User: The target is the alkylphosphonate utilization operon protein PhnA from Streptococcaceae: MTLPKCPHCGSEFTYELSDTTFGCSECGNDFTQADIDNASDKFVVLDSVGTELADGDDVIIVQDLPVKGMPKPIKKGTKAKNIRINENGKNGHFIDAKIDGFGAIGLKGSVVKKG

The starting antibody Fv is: VH: EVQLVESGGGLVQPGGSLRLSCAASGFTFSDYDMNWVRQAPGKGLEWVGEIDAKSVVLTTHYAESVKGRFTISRDDSKNSLYLQMNSLKTEDTAVYYCARYDYGKIRRSSYGFSLDPWGQGTTVTVSS VL: DIVMTQTPLSLSVTPGQPASISCKSSQSFGPRAARYIINWVLQKPGQSPQRLIYELSKRASGVPDRFSGSGSGTDFTLKISRVEAEDVGVYYCMQQFPPYTFGQGTKLEIK

Backbone model:
């Protein structure tokens, strides 16, 4: 049986403390199976003011966003409807949006506001 | 081992310009958002700005106190972060740290763990 | 900008005694947001800042279990159950919605 990854820092370098308690050699925090189960709760995406976002939400872009290879930025105030949360988004871009003139674009929560 | 090393600090007159560098090693630099944080003599920490990791959407964020005067850039081929400081004021006198935004190995949210690591700092003195 | 207000700004503690540092934000975070955006930074004398607590309550690598973080809404706390000489330095709370902001810092000294 492989030891569980640390639910606090993600390290693979963990060890048993008891039948029900584990330690992490990387961060030093102890954890239980309940901690592991809680860490597998759904991935949370927060907007620029800390509001939780979900699939199907609409968002408003809160600043001009230059896009690589495009002559003009996505303007502040642009609305993107019916977003999808993508936990596998690269480099913090966990919001999949379709934006007129730009197509499918990955966004960070810090540049959007739910609405 | 993950390391950040700042350089380029020095003495400059008000209204002048200075360019700071931060050399990164021990991690895939292009995957991480990078930050500048400063500390005036005898004062607390003040965030200066952040540049996003390489992506299709190119995003920077700045503290209001430096907007329009400071520009953060990065060169992923050189594993380097830069801070171009223009129109310097005496209030900009500080130790400047670069810091990596650590997303962590387990992602529970769209926000990472914290800034880690920090560099050793480079000193900027703005004085007549 | 979200203002983070720390109290006390200075703390002198006899070794072995507990210490508590308060950090209050100028706005409330959503029910789960604080868990992901609040962290604590320690700057020991003559050193660069270092991660102490991340994700509100989780200790960074190498941080002893006498350190704990907690809080919700606008009120966040760092506790040291038994202060040791190596704990001297300045402790900052921080929130990481851009623009990121730090508390003023709390200087911890040994009596």
């Amino acid at each position: 049986m492989t030891l569980p990854k640390c639910p606090h820092c993600g390290s693979e370098f963990t060890y048993e403390l008891s039948d029900t308690t584990f330690g992490c050699s990387e961060c030093g925090n102890d954890f239980t199976q309940a901690d592991i189960d809680n860490a597998s709760d759904k991935f949370v995406v927060l907007d620029s003011v800390g509001t939780e976002l979900a699939d199907g939400d609409d968002v408003i872009i809160v600043q001009d966003l230059p896009v690589k290879g495009m002559p003009k930025p996505i303007k502040k105030g642009t609305k993107a409807k019916n977003i999808r949360i993508n936990e596998n988004g690269k480099n913090g871009h966990f919001i999949d949006a379709k934006i007129d003139g730009f197509g499918a674009i990955g966004l960070k929560g810090s540049v959007v506001k739910k609405g | 081992e993950v390391q950040l090393v700042e350089s380029g600090g020095g003495l400059v007159q008000p209204g002048g310009s200075l360019r700071l560098s931060c050399a990164a090693s021990g991690f895939t630099f292009s995957d991480y958002d990078m930050n500048w944080v400063r500390q005036a003599p005898g004062k607390g920490l003040e965030w200066v700005g952040e540049i996003d990791a390489k992506s299709v959407v190119l995003t920077t964020h700045y503290a209001e106190s430096v907007k329009g005067r400071f520009t953060i850039s990065r060169d992923d081929s050189k594993n380097s972060l830069y801070l171009q400081m223009n129109s310097l004021k005496t209030e900009d006198t500080a130790v400047y740290y670069c810091a990596r935004y650590d997303y962590g190995k387990i992602r529970r949210s769209s926000y990472g763990f914290s800034l880690d690591p920090w560099g050793q700092g480079t000193t900027v003195t703005v004085s007549s | 900008d979200i203002v983070m207000t720390q109290t006390p700004l200075s703390l002198s503690v006899t070794p072995g005694q507990p210490a508590s540092i308060s950090c209050k934000s100028s706005q409330s975070f959503g029910p789960r947001a604080a868990r992901y955006i609040i962290n604590w930074v320690l700057q020991k004398p003559g050193q660069s800042p270092q991660r102490l607590i991340y994700e509100l309550s989780k200790r960074a690598s190498g941080v002893p279990d006498r350190f704990s973080g907690s809080g919700s809404g606008t009120d966040f706390t760092l506790k040291i159950s038994r202060v040791e000489a190596e704990d001297v330095g300045v402790y900052y709370c921080m929130q990481q919605f851009p623009p990121y902001t730090f508390g003023q810092g709390t200087k911890l000294e040994i009596k």

Where does it sit on the target?

Advisor: All structures and binding changes here are computed predictions, not measurements. HC and LC mark the antibody's heavy and light chains, each numbered sequentially.

HC CDR3 hydrogen-bonds to the backbone of target Val44 and Leu46, while LC loops cover Val44, Leu46, Val49 and Gly50. HC CDR2 pairs with the backbone of target Pro66 and Lys68. Salt bridges join HC Asp33 and Asp52 to target Lys108, and LC Arg32 to target Glu52.

User: What does mutating HC leucine 58 to isoleucine do?

Advisor: Predicted affinity is about the same. Both residues make a backbone hydrogen bond with target Pro66. Isoleucine also rests against that proline, to no evident benefit, so the start remains the working design.

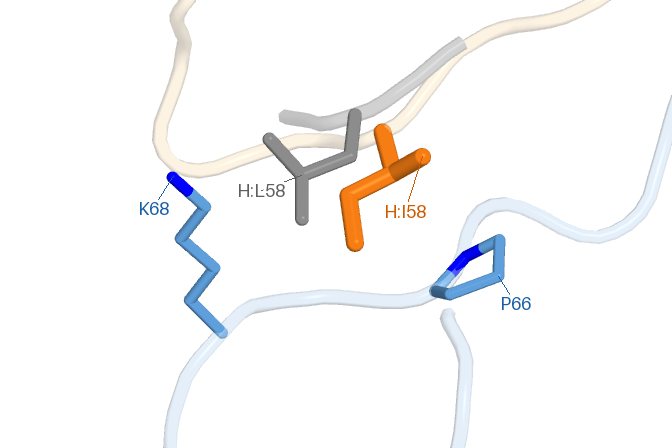
HC leucine 58 (gray) to isoleucine (orange), with target Pro66 and Lys68 in blue. Throughout, dashed lines are the polar contacts of just the one model drawn; the text goes by what most predictions agree on, which may be fewer bonds.

User: And HC arginine 107 to phenylalanine?

Advisor: The design ranks level and is set aside. In CDR3, arginine lies against target Phe43 and Phe94, whereas phenylalanine only grazes Phe43. That packing may therefore contribute little.

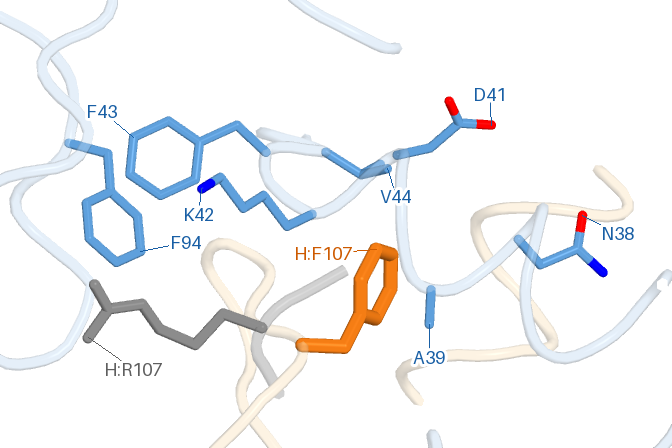
HC arginine 107 to phenylalanine, near target Phe43 and Phe94.

User: What about HC serine 110 to asparagine?

Advisor: Predicted affinity increases, and this becomes the working design. Either CDR3 residue hydrogen-bonds to the backbone of target Val44 and Leu46 and nestles against Val45 and Phe94, so local contacts don't explain the gain. Elsewhere, HC Ser55, Val57 and Thr60 add contacts with target His93, Ile105 and Gln63, respectively, perhaps reflecting better seating.

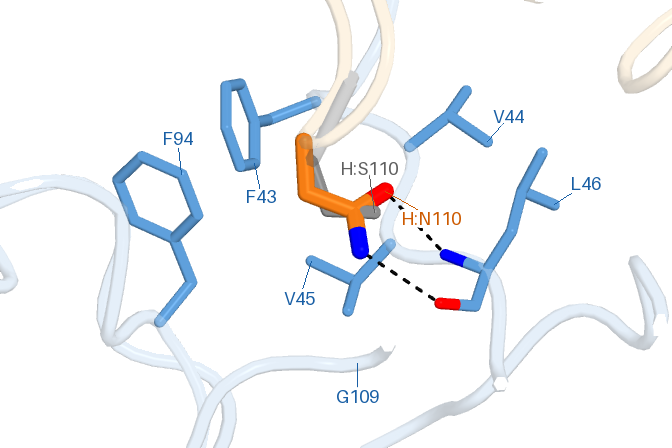
HC serine 110 to asparagine, among target Val44, Val45, Leu46 and Phe94.

User: How does HC leucine 58 to isoleucine fare on this background?

Advisor: It ranks about the same and is not kept. Both isomers touch target Pro66 and bond to its backbone.

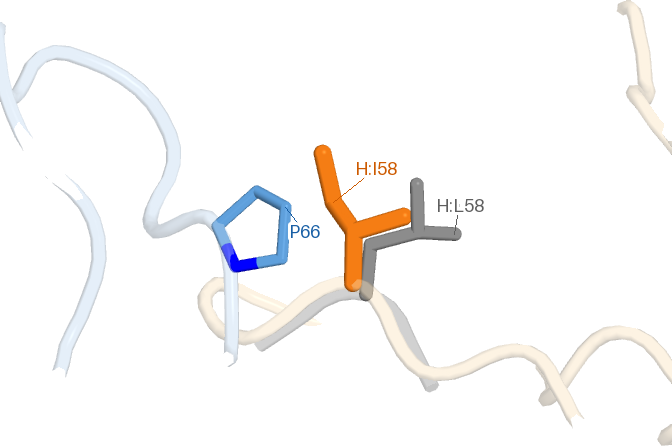
HC leucine 58 to isoleucine, beside target Pro66.

User: What of HC aspartate 33 to asparagine with LC arginine 32 to tyrosine?

Advisor: The pair is expected to hurt and is dropped. In HC CDR1, the salt bridge to target Lys108 becomes a hydrogen bond. In LC CDR1, the bridge to target Glu52 gives way to a hydrogen bond with Lys42. Lost charge pairing is the likely cost, though neither mutation can be blamed individually.

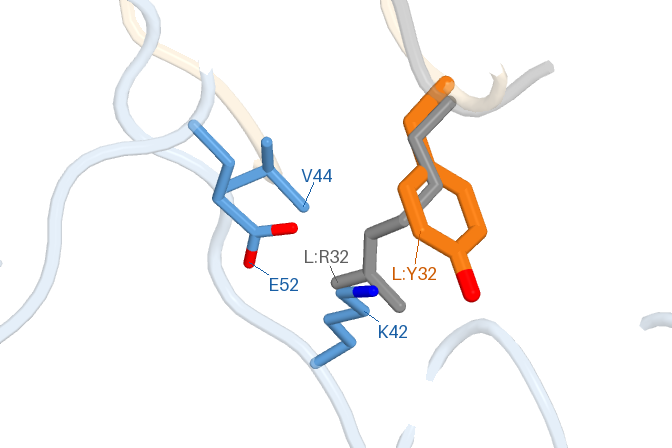
LC arginine 32 to tyrosine, with target Lys42, Val44 and Glu52.

User: And HC lysine 54 to proline?

Advisor: Predicted affinity holds steady, and lysine stays. This CDR2 position hydrogen-bonds to target Asn91 through its backbone, which proline also manages.

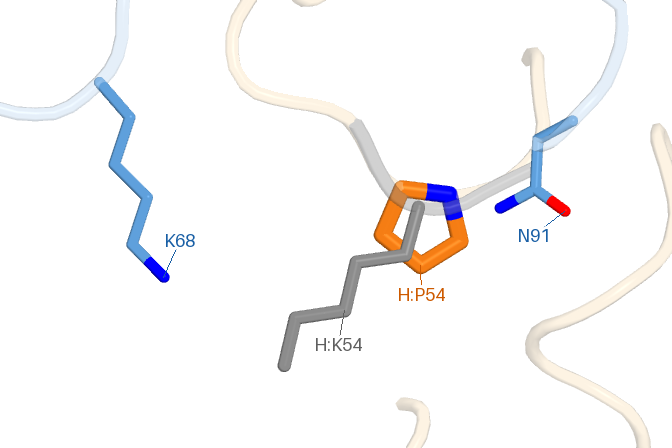
HC lysine 54 to proline, near target Lys68 and Asn91.

User: What happens with HC aspartate 52 to tyrosine?

Advisor: Predicted affinity decreases, so aspartate stays. Tyrosine still leans on target Lys108 and adds a hydrogen bond to target Ser110, but the salt bridge is gone. HC His61 also loses hold of target Ser110, and HC Val57 of target Ile105. A small, negative side chain probably suits this spot better than a bulky, neutral ring.

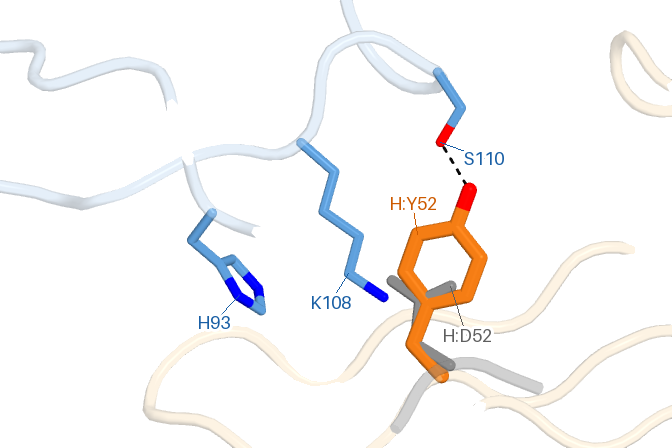
HC aspartate 52 to tyrosine, with target His93, Lys108 and Ser110.

User: How about HC valine 56 to methionine?

Advisor: The two tie in the ranking, and valine remains. Methionine preserves the backbone pairing with target Lys68 and also lies against that residue, without apparent reward.

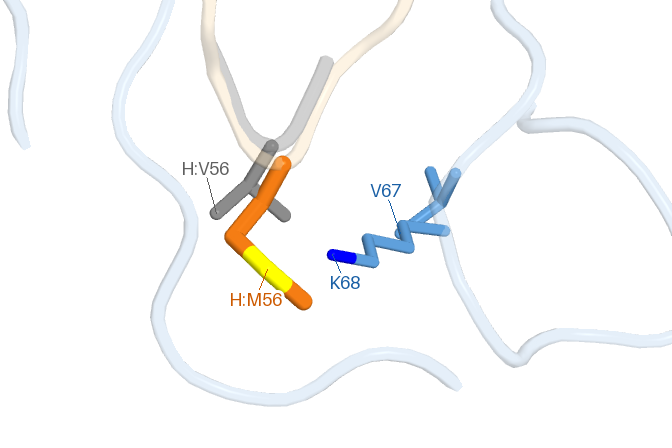
HC valine 56 to methionine, beside target Val67 and Lys68.

User: And HC tyrosine 103 to isoleucine with HC asparagine 110 to serine?

Advisor: This design is inferior by the score and is discarded. In CDR3, tyrosine brushes target Asn91, Gly92 and Lys108, while isoleucine finds no lasting contact. Serine keeps asparagine's hydrogen bonds but here loses target Phe94, and HC Ser109 loses its bond to the target Val44 backbone. Undoing the earlier gain plausibly contributes, but the isoleucine's share is unknown.

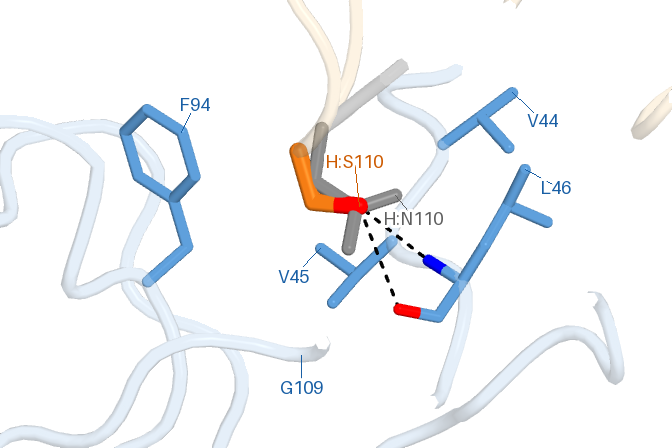
HC asparagine 110 to serine, among target Val44, Val45, Leu46 and Phe94.

User: What does LC phenylalanine 97 to leucine do?

Advisor: It ranks better and joins the working design. Both side chains, in LC CDR3, sit against target Val49 and Gly50. LC Gln27 gains a hydrogen bond to the target Val49 backbone and LC Ala33 meets target Leu46, while HC Tyr111 loses its bond to target Asp47. The smaller hydrophobic residue may let neighboring loops settle more favorably.

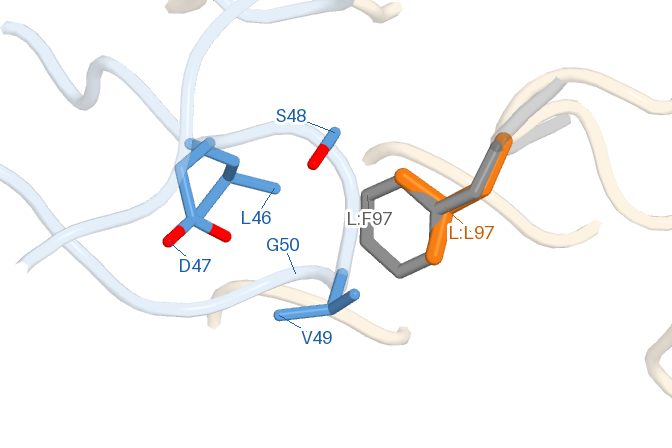
LC phenylalanine 97 to leucine, with target Leu46, Val49 and Gly50.

User: With that in place, what about HC leucine 58 to isoleucine?

Advisor: Again predicted affinity is essentially unchanged, so leucine stays. Isoleucine adds packing against target Pro66, but the shared backbone bond seems to be what this position supplies.

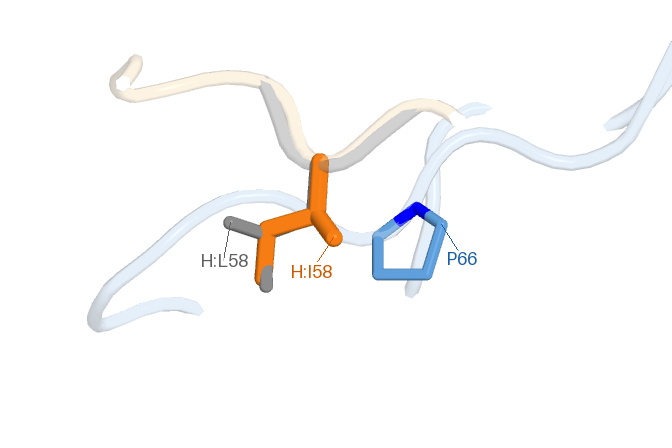
HC leucine 58 to isoleucine, next to target Pro66.

User: And HC valine 56 to isoleucine?

Advisor: It is expected to neither help nor hurt, and is left out. The extra carbon adds no contact, and the backbone pairing with target Lys68 persists.

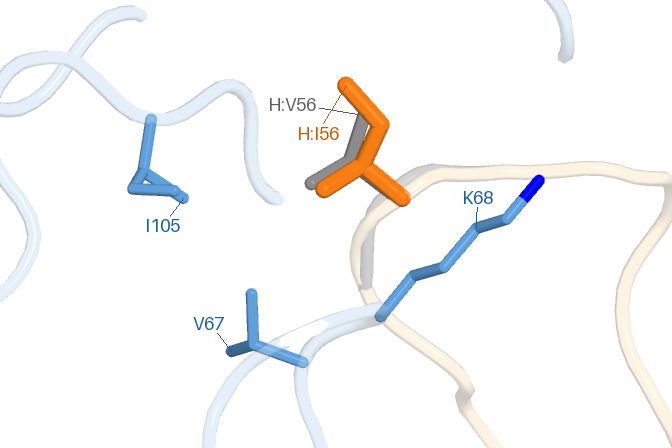
HC valine 56 to isoleucine, near target Val67, Lys68 and Ile105.

User: What about LC tyrosine 36 to leucine with LC isoleucine 37 to leucine?

Advisor: The result is superior by the score and becomes the working design. In CDR1, LC Tyr36 touches target Val44, whereas LC Leu36 reaches both Val44 and Leu46. LC position 37 contacts target Leu46 before and after. A better fit on this hydrophobic patch may outweigh packing lost by HC Thr59, HC Ile106 and LC Ala33, though neither mutation is tested alone.

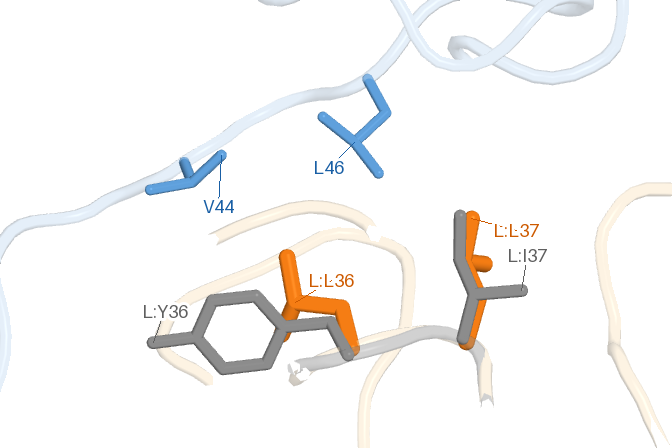
LC tyrosine 36 to leucine and isoleucine 37 to leucine, by target Val44 and Leu46, with the old binder overlaid on the new pose.

User: And HC lysine 54 to serine with HC valine 56 to isoleucine?

Advisor: The ranking hardly moves, so neither is kept. Serine removes a positive charge near target Lys68, which in principle eases repulsion, but no net benefit appears. The backbone bonds to target Asn91 and Lys68 survive.

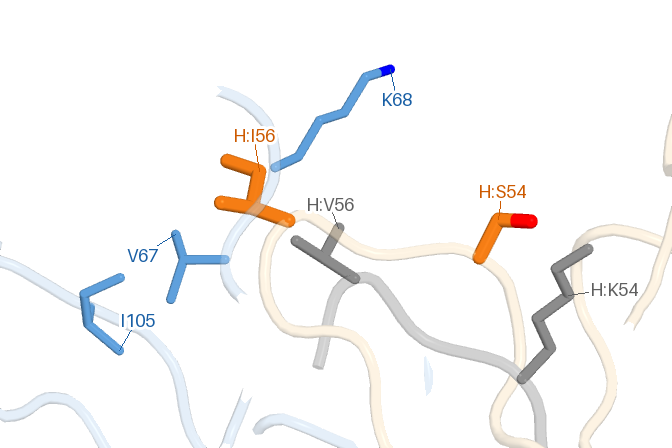
HC lysine 54 to serine and valine 56 to isoleucine, with target Val67, Lys68 and Ile105.

User: How about HC asparagine 110 to leucine with LC arginine 35 to lysine?

Advisor: It ranks worse, and the working design stands. Leucine holds none of asparagine's contacts with target Val44, Val45, Leu46 and Phe94. The pose shifts, separating HC Arg107 from target Phe94 and breaking HC Arg108's backbone bond to target Val44, although HC Tyr103 engages target Asn91. LC position 35 has no stable contact either way, so losing the polar HC side chain is the likelier, though unproven, cause.

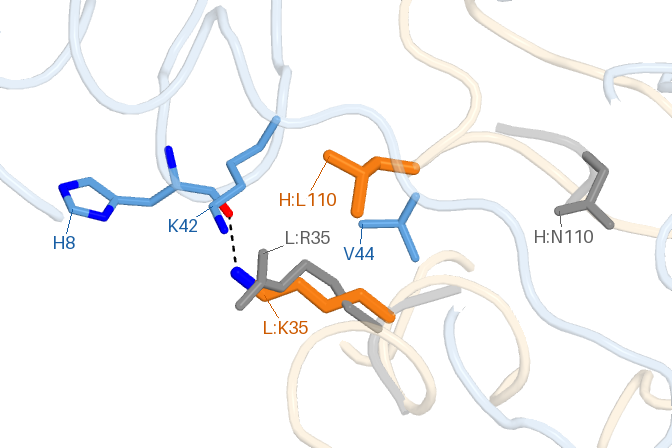
HC asparagine 110 to leucine and LC arginine 35 to lysine, with target His8, Lys42 and Val44 and the old binder overlaid on the new pose.

User: Which design is best overall?

Advisor: The one combining HC serine 110 to asparagine with LC tyrosine 36, isoleucine 37 and phenylalanine 97 each to leucine. It ranks far better than the start, with a confidently predicted interface.

Its sequence is: VH: EVQLVESGGGLVQPGGSLRLSCAASGFTFSDYDMNWVRQAPGKGLEWVGEIDAKSVVLTTHYAESVKGRFTISRDDSKNSLYLQMNSLKTEDTAVYYCARYDYGKIRRSNYGFSLDPWGQGTTVTVSS VL: DIVMTQTPLSLSVTPGQPASISCKSSQSFGPRAARLLINWVLQKPGQSPQRLIYELSKRASGVPDRFSGSGSGTDFTLKISRVEAEDVGVYYCMQQLPPYTFGQGTKLEIK

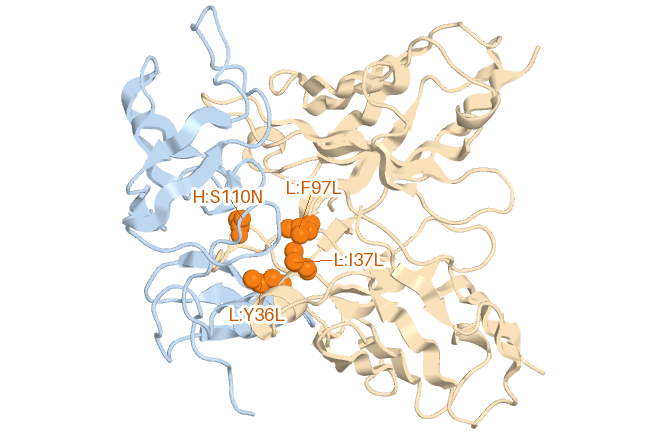
The final complex, with the target pale blue, the binder pale orange and the mutated side chains as orange spheres.

User: What does this target want from a binder?

Advisor: The predictions favor asparagine at HC 110, bonding to the backbone of target Val44 and Leu46. They favor leucines at LC 36 and 37 together over those residues, and at LC 97 against target Val49 and Gly50. They also favor charge pairing: HC Asp52 with target Lys108 and, on joint evidence only, HC Asp33 with that lysine and LC Arg32 with target Glu52.

HC 54, 56 and 58 supply backbone hydrogen bonds and tolerate every replacement tried, without gain. The changes to avoid are trading the salt bridges for neutral residues and, probably, putting a hydrophobic side chain at HC 110.